The target is a DNA-binding transcriptional regulator of the ArsR family, from Pseudomonadota.

Target sequence: MPARKDFHIYEEMEMTRLSAAAEQASELLKALSNPTRLKILCTLVESEKSVGQIAEALDVRENNVSQHLALLRKDRLVRTRREGQTIYYSIDDPAAQQVIALLHDLFCGPEELSRQR

Starting binder sequence: SRHQQEAASRIIEIFLNFLRRLGVTEEEVEEARRELERIRAEAEGTEEMTRRLMQAMARINEAVGEELEAQ

The predicted pose of the binder on its target:
Amino acid sequence: MPARKDFHIYEEMEMTRLSAAAEQASELLKALSNPTRLKILCTLVESEKSVGQIAEALDVRENNVSQHLALLRKDRLVRTRREGQTIYYSIDDPAAQQVIALLHDLFCGPEELSRQR
Amino acid sequence: SRHQQEAASRIIEIFLNFLRRLGVTEEEVEEARRELERIRAEAEGTEEMTRRLMQAMARINEAVGEELEAQ
């Protein structure tokens, strides 16, 4: 069939895909090494949340949360949804969702939750 | 803490499997495993363990990504 694509082009697509995956994983791992950004991502594991909801959950100022969310959004680790004048954040990457869920268990597992104020 | 150690071990295995999908050799995977397991054993407390594991994984992944770009 004349519609077969060039094998060389197919190989370039695979290497580009692997390189992009490695780059995205690097950005995720760097964000997770920051304590505040890790905690923010953990609050998003079960549902989307507004800046105010995240700030309340972490007992920190909204301005601080907003600054970290901007960095996370720039790295495509979170996405936004507007509802009226409120912006809701959620985890954007399915692979990131799985890793963060495991980290959430590490910080917020049944044993840790029973000790919170 | 057993729950926390088990979660850390699962995170390490997920990362190593990701490296395998990127084409990393088993020799390099085992080198990464030794480094990550050392951090898990030496870290004092969950926060330090998590931070050090994520930092090490980021450095290893960055090196792999550079190798992929060089191909």

All structures and binding outcomes here are computed predictions, with no experiment behind them.

## Trial 1

Problem: How does the binder's R10H+Q55T variant compare with the starting design?

Solution: It is predicted to bind about as well, so the start remains the current lead. On binder helix 1, H10 loses a marginal contact with target L102. On helix 3, T55 only grazes target S33, where Q55 packed.

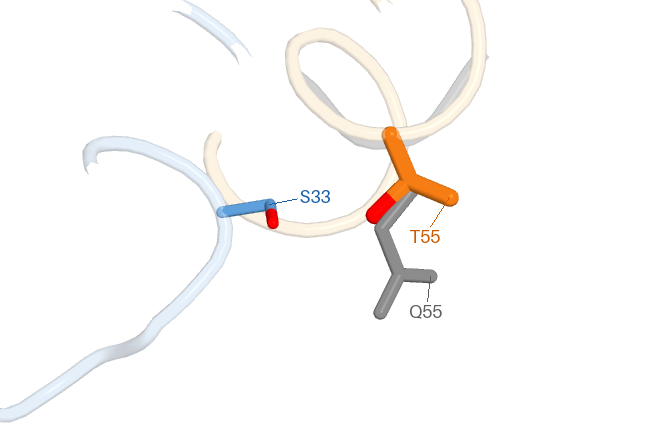
Q55T beside target S33, with the old side chain gray, the new one orange and target residues blue. These views use one predicted model apiece and draw its polar contacts as dashes; the discussion ignores those that don't recur across predictions.

## Trial 2

Problem: Does I14Y help or harm binding?

Solution: Neither, really, in the prediction, and the current lead stays. Binder I14 touches only target L102. Tyrosine also reaches target V99 and hydrogen-bonds to Q98, yet these added contacts bring no clear gain.

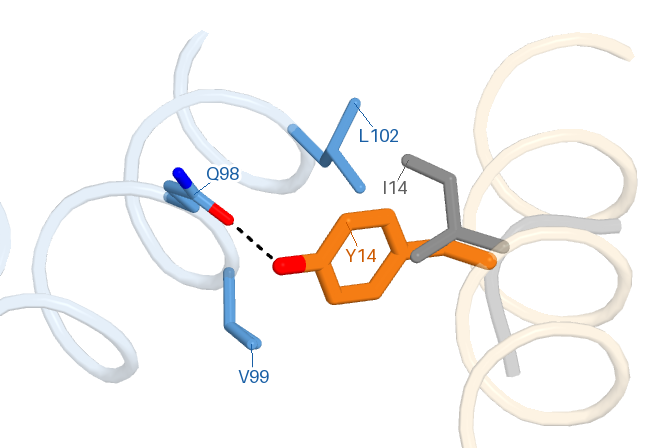
I14Y with target Q98, V99 and L102.

## Trial 3

Problem: Briefly, what does E62D do to binding?

Solution: It greatly improves predicted binding and gives the new lead. On binder helix 3, D62 keeps the salt bridge to target K30 and adds a hydrogen bond to S26. The shorter side chain probably positions its carboxylate better. Binder Q71 loses contact with target M15.

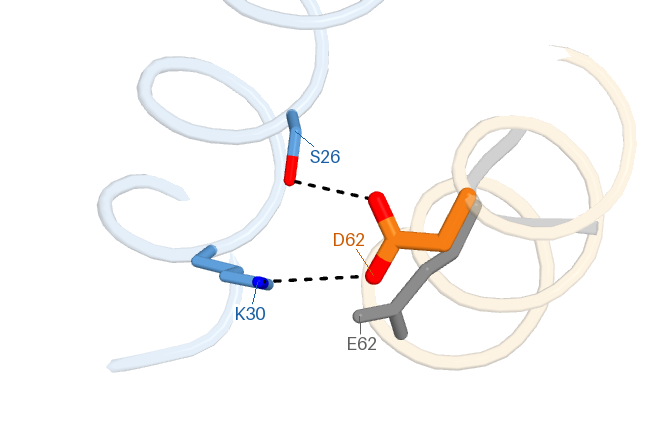
E62D with target S26 and K30.

## Trial 4

Problem: Report the expected outcome of I11L+F18L.

Solution: Binding is likely much impaired, and the pair is dropped. Binder L11 keeps target L103 but loses L102. Binder F18 rests against target A21 and A25, whereas leucine hardly reaches A25. Either loss of hydrophobic packing could be responsible.

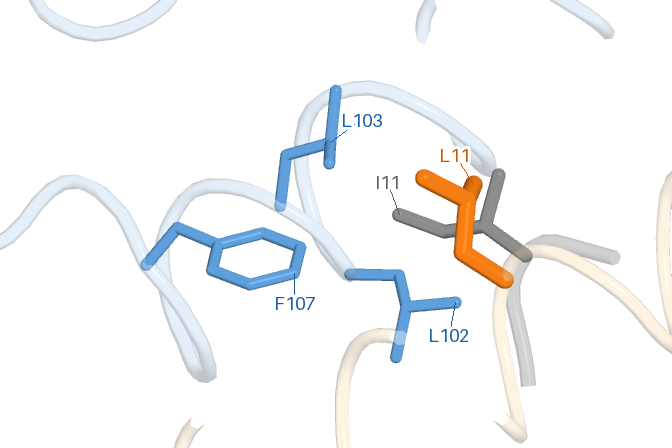
I11L with target L102, L103 and F107.

## Trial 5

Problem: Describe how the F15P variant binds compared with the current lead.

Solution: It is predicted to bind far more weakly and is set aside. Binder F15 lies against target L29, while the variant cannot be placed reliably. Proline lacks a backbone NH and may disrupt helix 1.

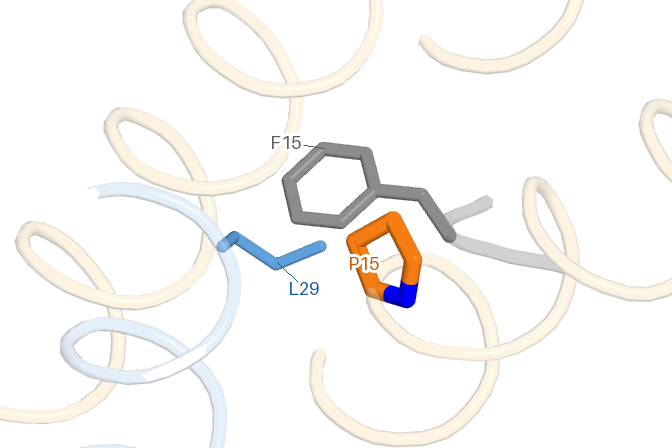
F15P with target L29.

## Trial 6

Problem: Say plainly whether R10K+N61Y helps or harms.

Solution: It harms predicted binding severely and is not kept. Binder Y61 contacts target A25, S26 and L29 but forfeits asparagine's hydrogen bond to the A22 backbone, while binder K10 loses target L102. New contacts from binder M54 and A58 do not compensate. The missing bond is a plausible cause, though neither replacement is isolated.

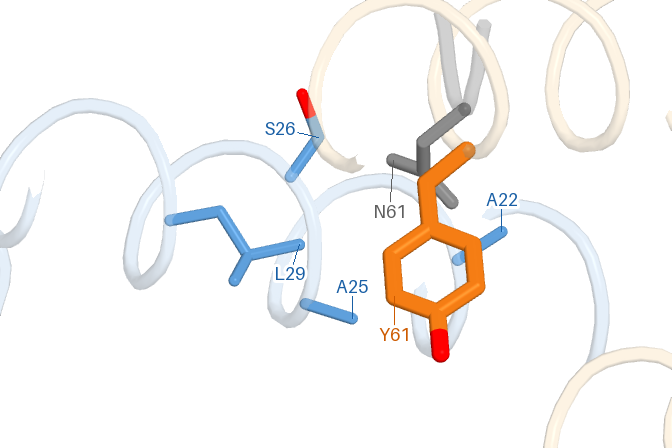
N61Y with target A22, A25, S26 and L29.

## Trial 7

Problem: In brief, how does A7M+A58V affect binding?

Solution: It impairs modelled binding, so the current lead stands. Binder M7 meets target L106 as alanine did, and binder V58 touches target K30 as well as L29. These contacts do not explain the decline.

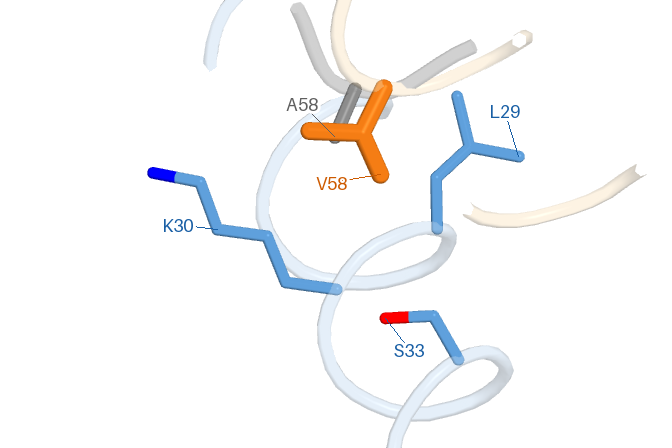
A58V with target L29, K30 and S33.

## Trial 8

Problem: What outcome is expected for N61D?

Solution: Binding is likely much impaired, so binder N61 stays. Its hydrogen bond to the target A22 backbone may need the amide donor that aspartate lacks. The variant has no dependable bound structure to confirm this.

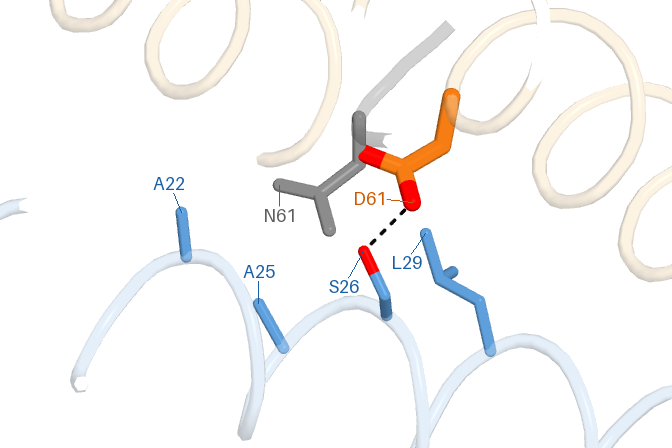
N61D with target A22, A25, S26 and L29.

## Trial 9

Problem: How does R51A+L68Y bind relative to the current lead?

Solution: Far more weakly, by prediction, and both replacements are dropped. Beforehand, binder R51 brushes target S33, and binder L68 sits against target L18 and S19. The variant's placement is uncertain, leaving the cause unresolved.

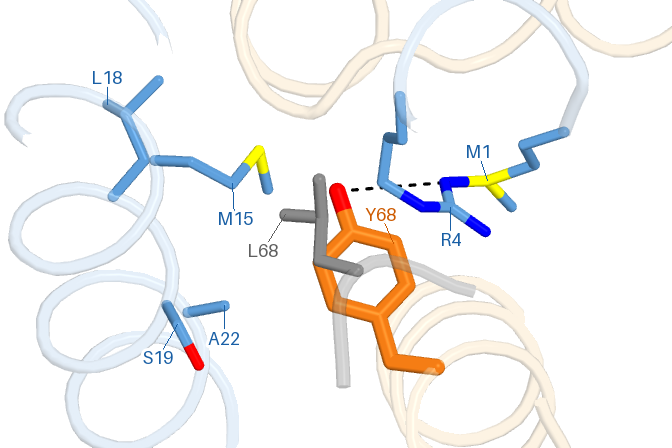
L68Y with target residues including M15, L18, S19 and A22.

## Trial 10

Problem: Does F15G help or harm?

Solution: It harms predicted binding and is rejected. Glycine gives up the packing against target L29. Despite some new contacts elsewhere, binder F18 loses target A21, and binder N61 loses target A22 and L29. The F15 ring may therefore brace the surrounding interface.

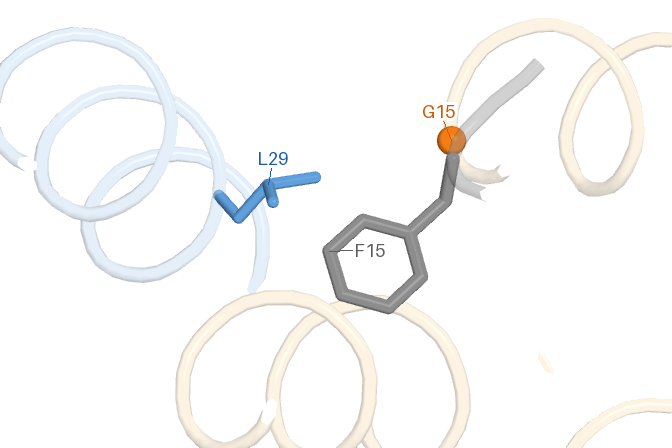
F15G with target L29.

## Trial 11

Problem: Briefly, what does I11L+I14Y do?

Solution: It improves computed binding, and both replacements enter the current lead. Binder L11 retains target L102 and L103. Where binder I14 only grazed L102, Y14 packs against target Q98, V99 and L102 and hydrogen-bonds to Q98. Since I14Y alone was neutral in the starting design, the gain may depend on the combination or on binder D62.

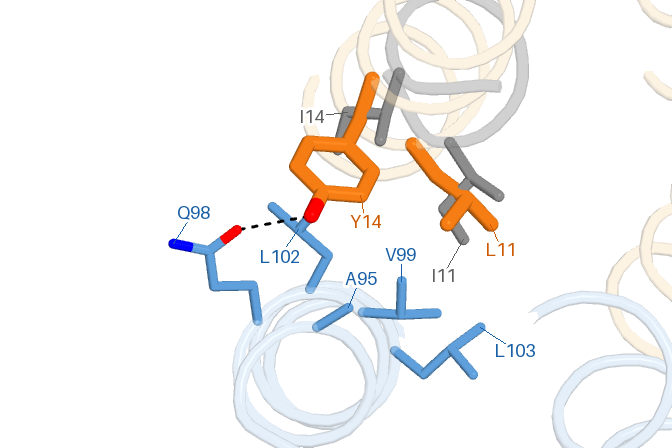
I11L+I14Y with target Q98, V99, L102 and L103.

## Trial 12

Problem: Report the expected outcome of Y14H.

Solution: Binding is likely comparable, and binder Y14 stays. Histidine still contacts target Q98 and L102, but loses V99 and the hydrogen bond, suggesting those are dispensable. A new salt bridge from binder E47 to target K39 may also compensate.

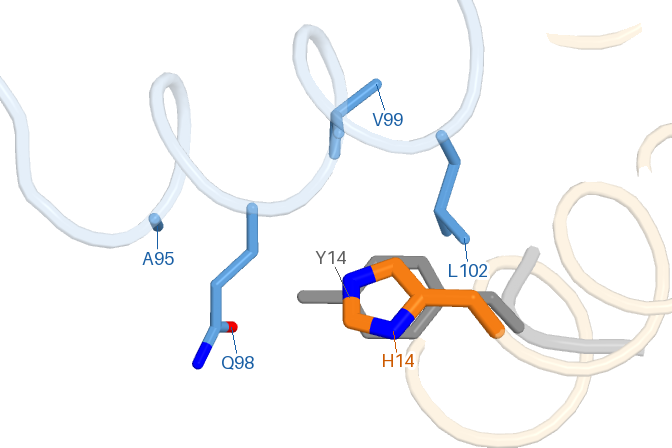
Y14H with target A95, Q98, V99 and L102.

## Trial 13

Problem: Describe how the N61W variant binds compared with the current lead.

Solution: It is predicted to bind far more weakly and is discarded. No convincing bound arrangement emerges. Tryptophan is probably too bulky to reproduce binder N61's hydrogen bond to the target A22 backbone.

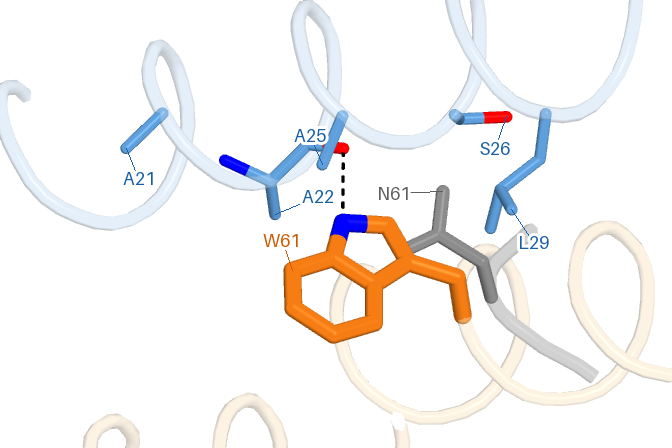
N61W with target A22, A25, S26 and L29.

## Trial 14

Problem: Say plainly whether Y14L+M54L helps or harms.

Solution: It harms modelled binding, leaving the current lead unchanged. Binder L14 keeps target V99 and L102 but loses Q98, while binder L54 keeps target L32 and L103 but loses S33. Some contacts with target D105 and L106 also disappear. Neither replacement can be blamed alone.

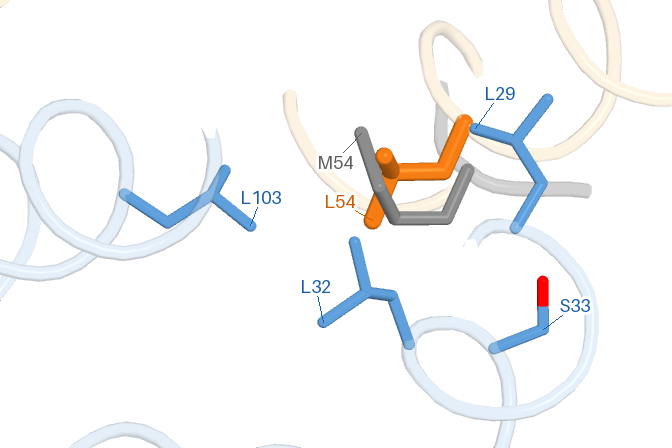
M54L with target L29, L32, S33 and L103.

## Trial 15

Problem: In brief, how does M54V affect binding?

Solution: It improves predicted binding and is carried forward. On binder helix 3, V54 keeps methionine's contacts with target L32, S33 and L103 and adds L29. Compact, branched valine seems to fit this largely hydrophobic patch better, even though binder S1, H3 and M49 lose contacts.

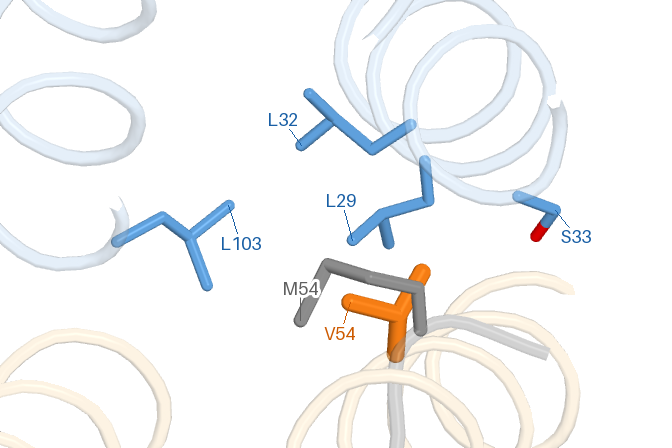
M54V with target L29, L32, S33 and L103.

## Trial 16

Problem: What outcome is expected for L11M?

Solution: Binding is likely impaired, so binder L11 stays. Methionine also touches target L102 and L103, but the salt bridge between binder R10 and target D105 is lost, which may account for the decline.

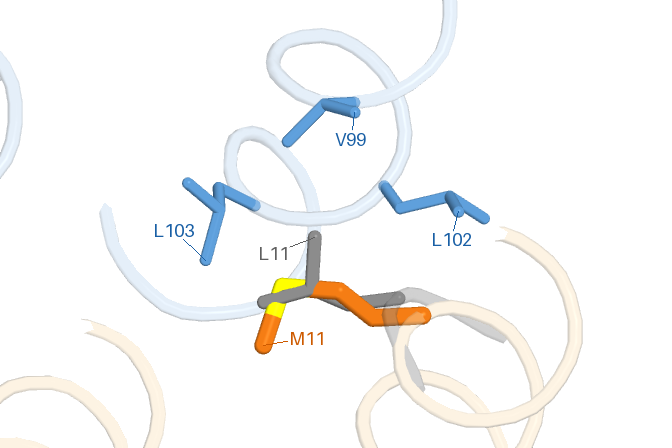
L11M with target V99, L102 and L103.

## Trial 17

Problem: How does the Y14A variant bind relative to the current lead?

Solution: It is expected to bind more weakly and is not kept. Alanine loses target Q98 and V99 and scarcely reaches L102. A methyl group is presumably too small to cover this surface.

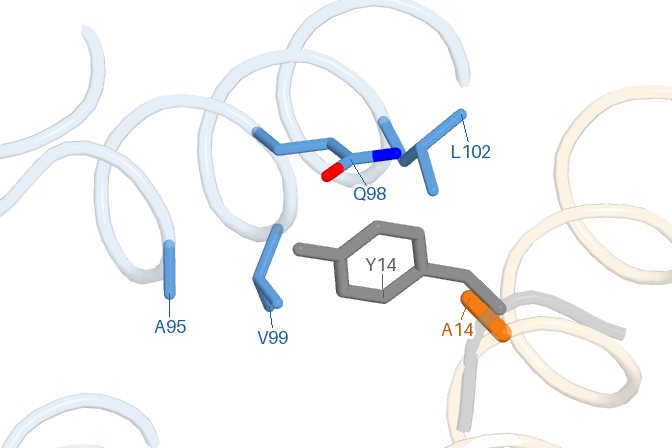
Y14A with target A95, Q98, V99 and L102.

## Trial 18

Problem: Does L68I help or harm?

Solution: Neither, by prediction, so the current lead stands. Near the end of binder helix 3, isoleucine keeps target L18 and adds S19. Either aliphatic shape appears acceptable.

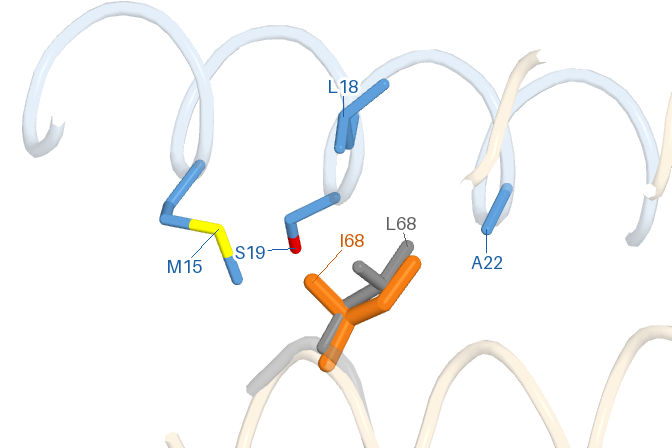
L68I with target M15, L18, S19 and A22.

## Trial 19

Problem: Briefly, what does R10I do to binding?

Solution: It greatly impairs predicted binding and is dropped. The variant cannot be positioned with confidence, and isoleucine cannot form binder R10's salt bridge to target D105. That bridge was absent when R10H+Q55T was tolerated, so arginine's value may depend on the surrounding design.

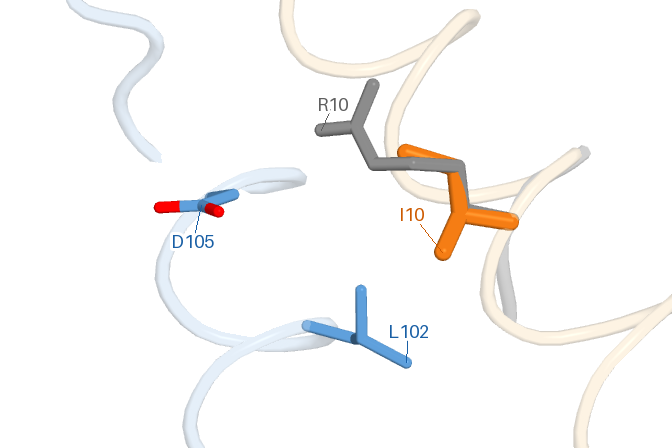
R10I, laid onto the earlier design's pose, with target L102 and D105.

## The best design

The best design carries I11L+Y14 from trial 11 together with M54V+E62D, and is predicted to bind far better than the start, with a confidently modelled interface.

Final sequence: SRHQQEAASRLIEYFLNFLRRLGVTEEEVEEARRELERIRAEAEGTEEMTRRLVQAMARINDAVGEELEAQ

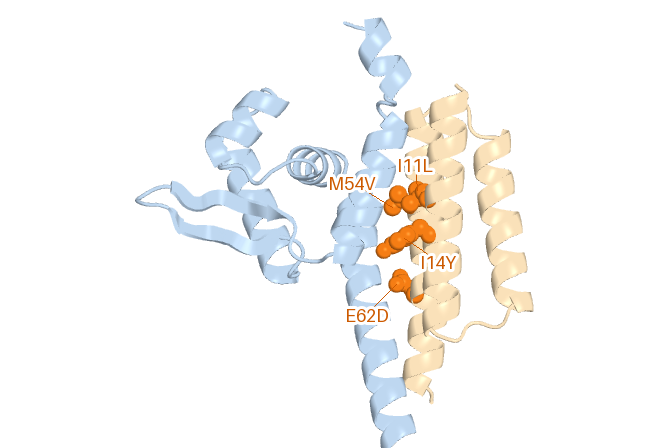
The final complex, with the target pale blue, the binder pale orange and side chains that differ from the start as orange spheres.

## What this target wants

On binder helix 1, the predictions favor L11 against target L102 and L103, a ring such as tyrosine or histidine at position 14 against target Q98 and L102, and R10 paired with target D105. They also favor keeping binder F15, apparently as a support, and possibly F18, which covers target A21 and A25.

On binder helix 3, they favor compact V54 among target L29, L32 and L103, the N61 amide bonded to the target A22 backbone, and the short acid D62 beside target S26. Leucine or isoleucine at binder position 68 suits target L18.

In the binder, the predictions argue against proline or glycine at 15, acidic or bulky aromatic residues at 61, alanine at 14, methionine at 11 and isoleucine at 10.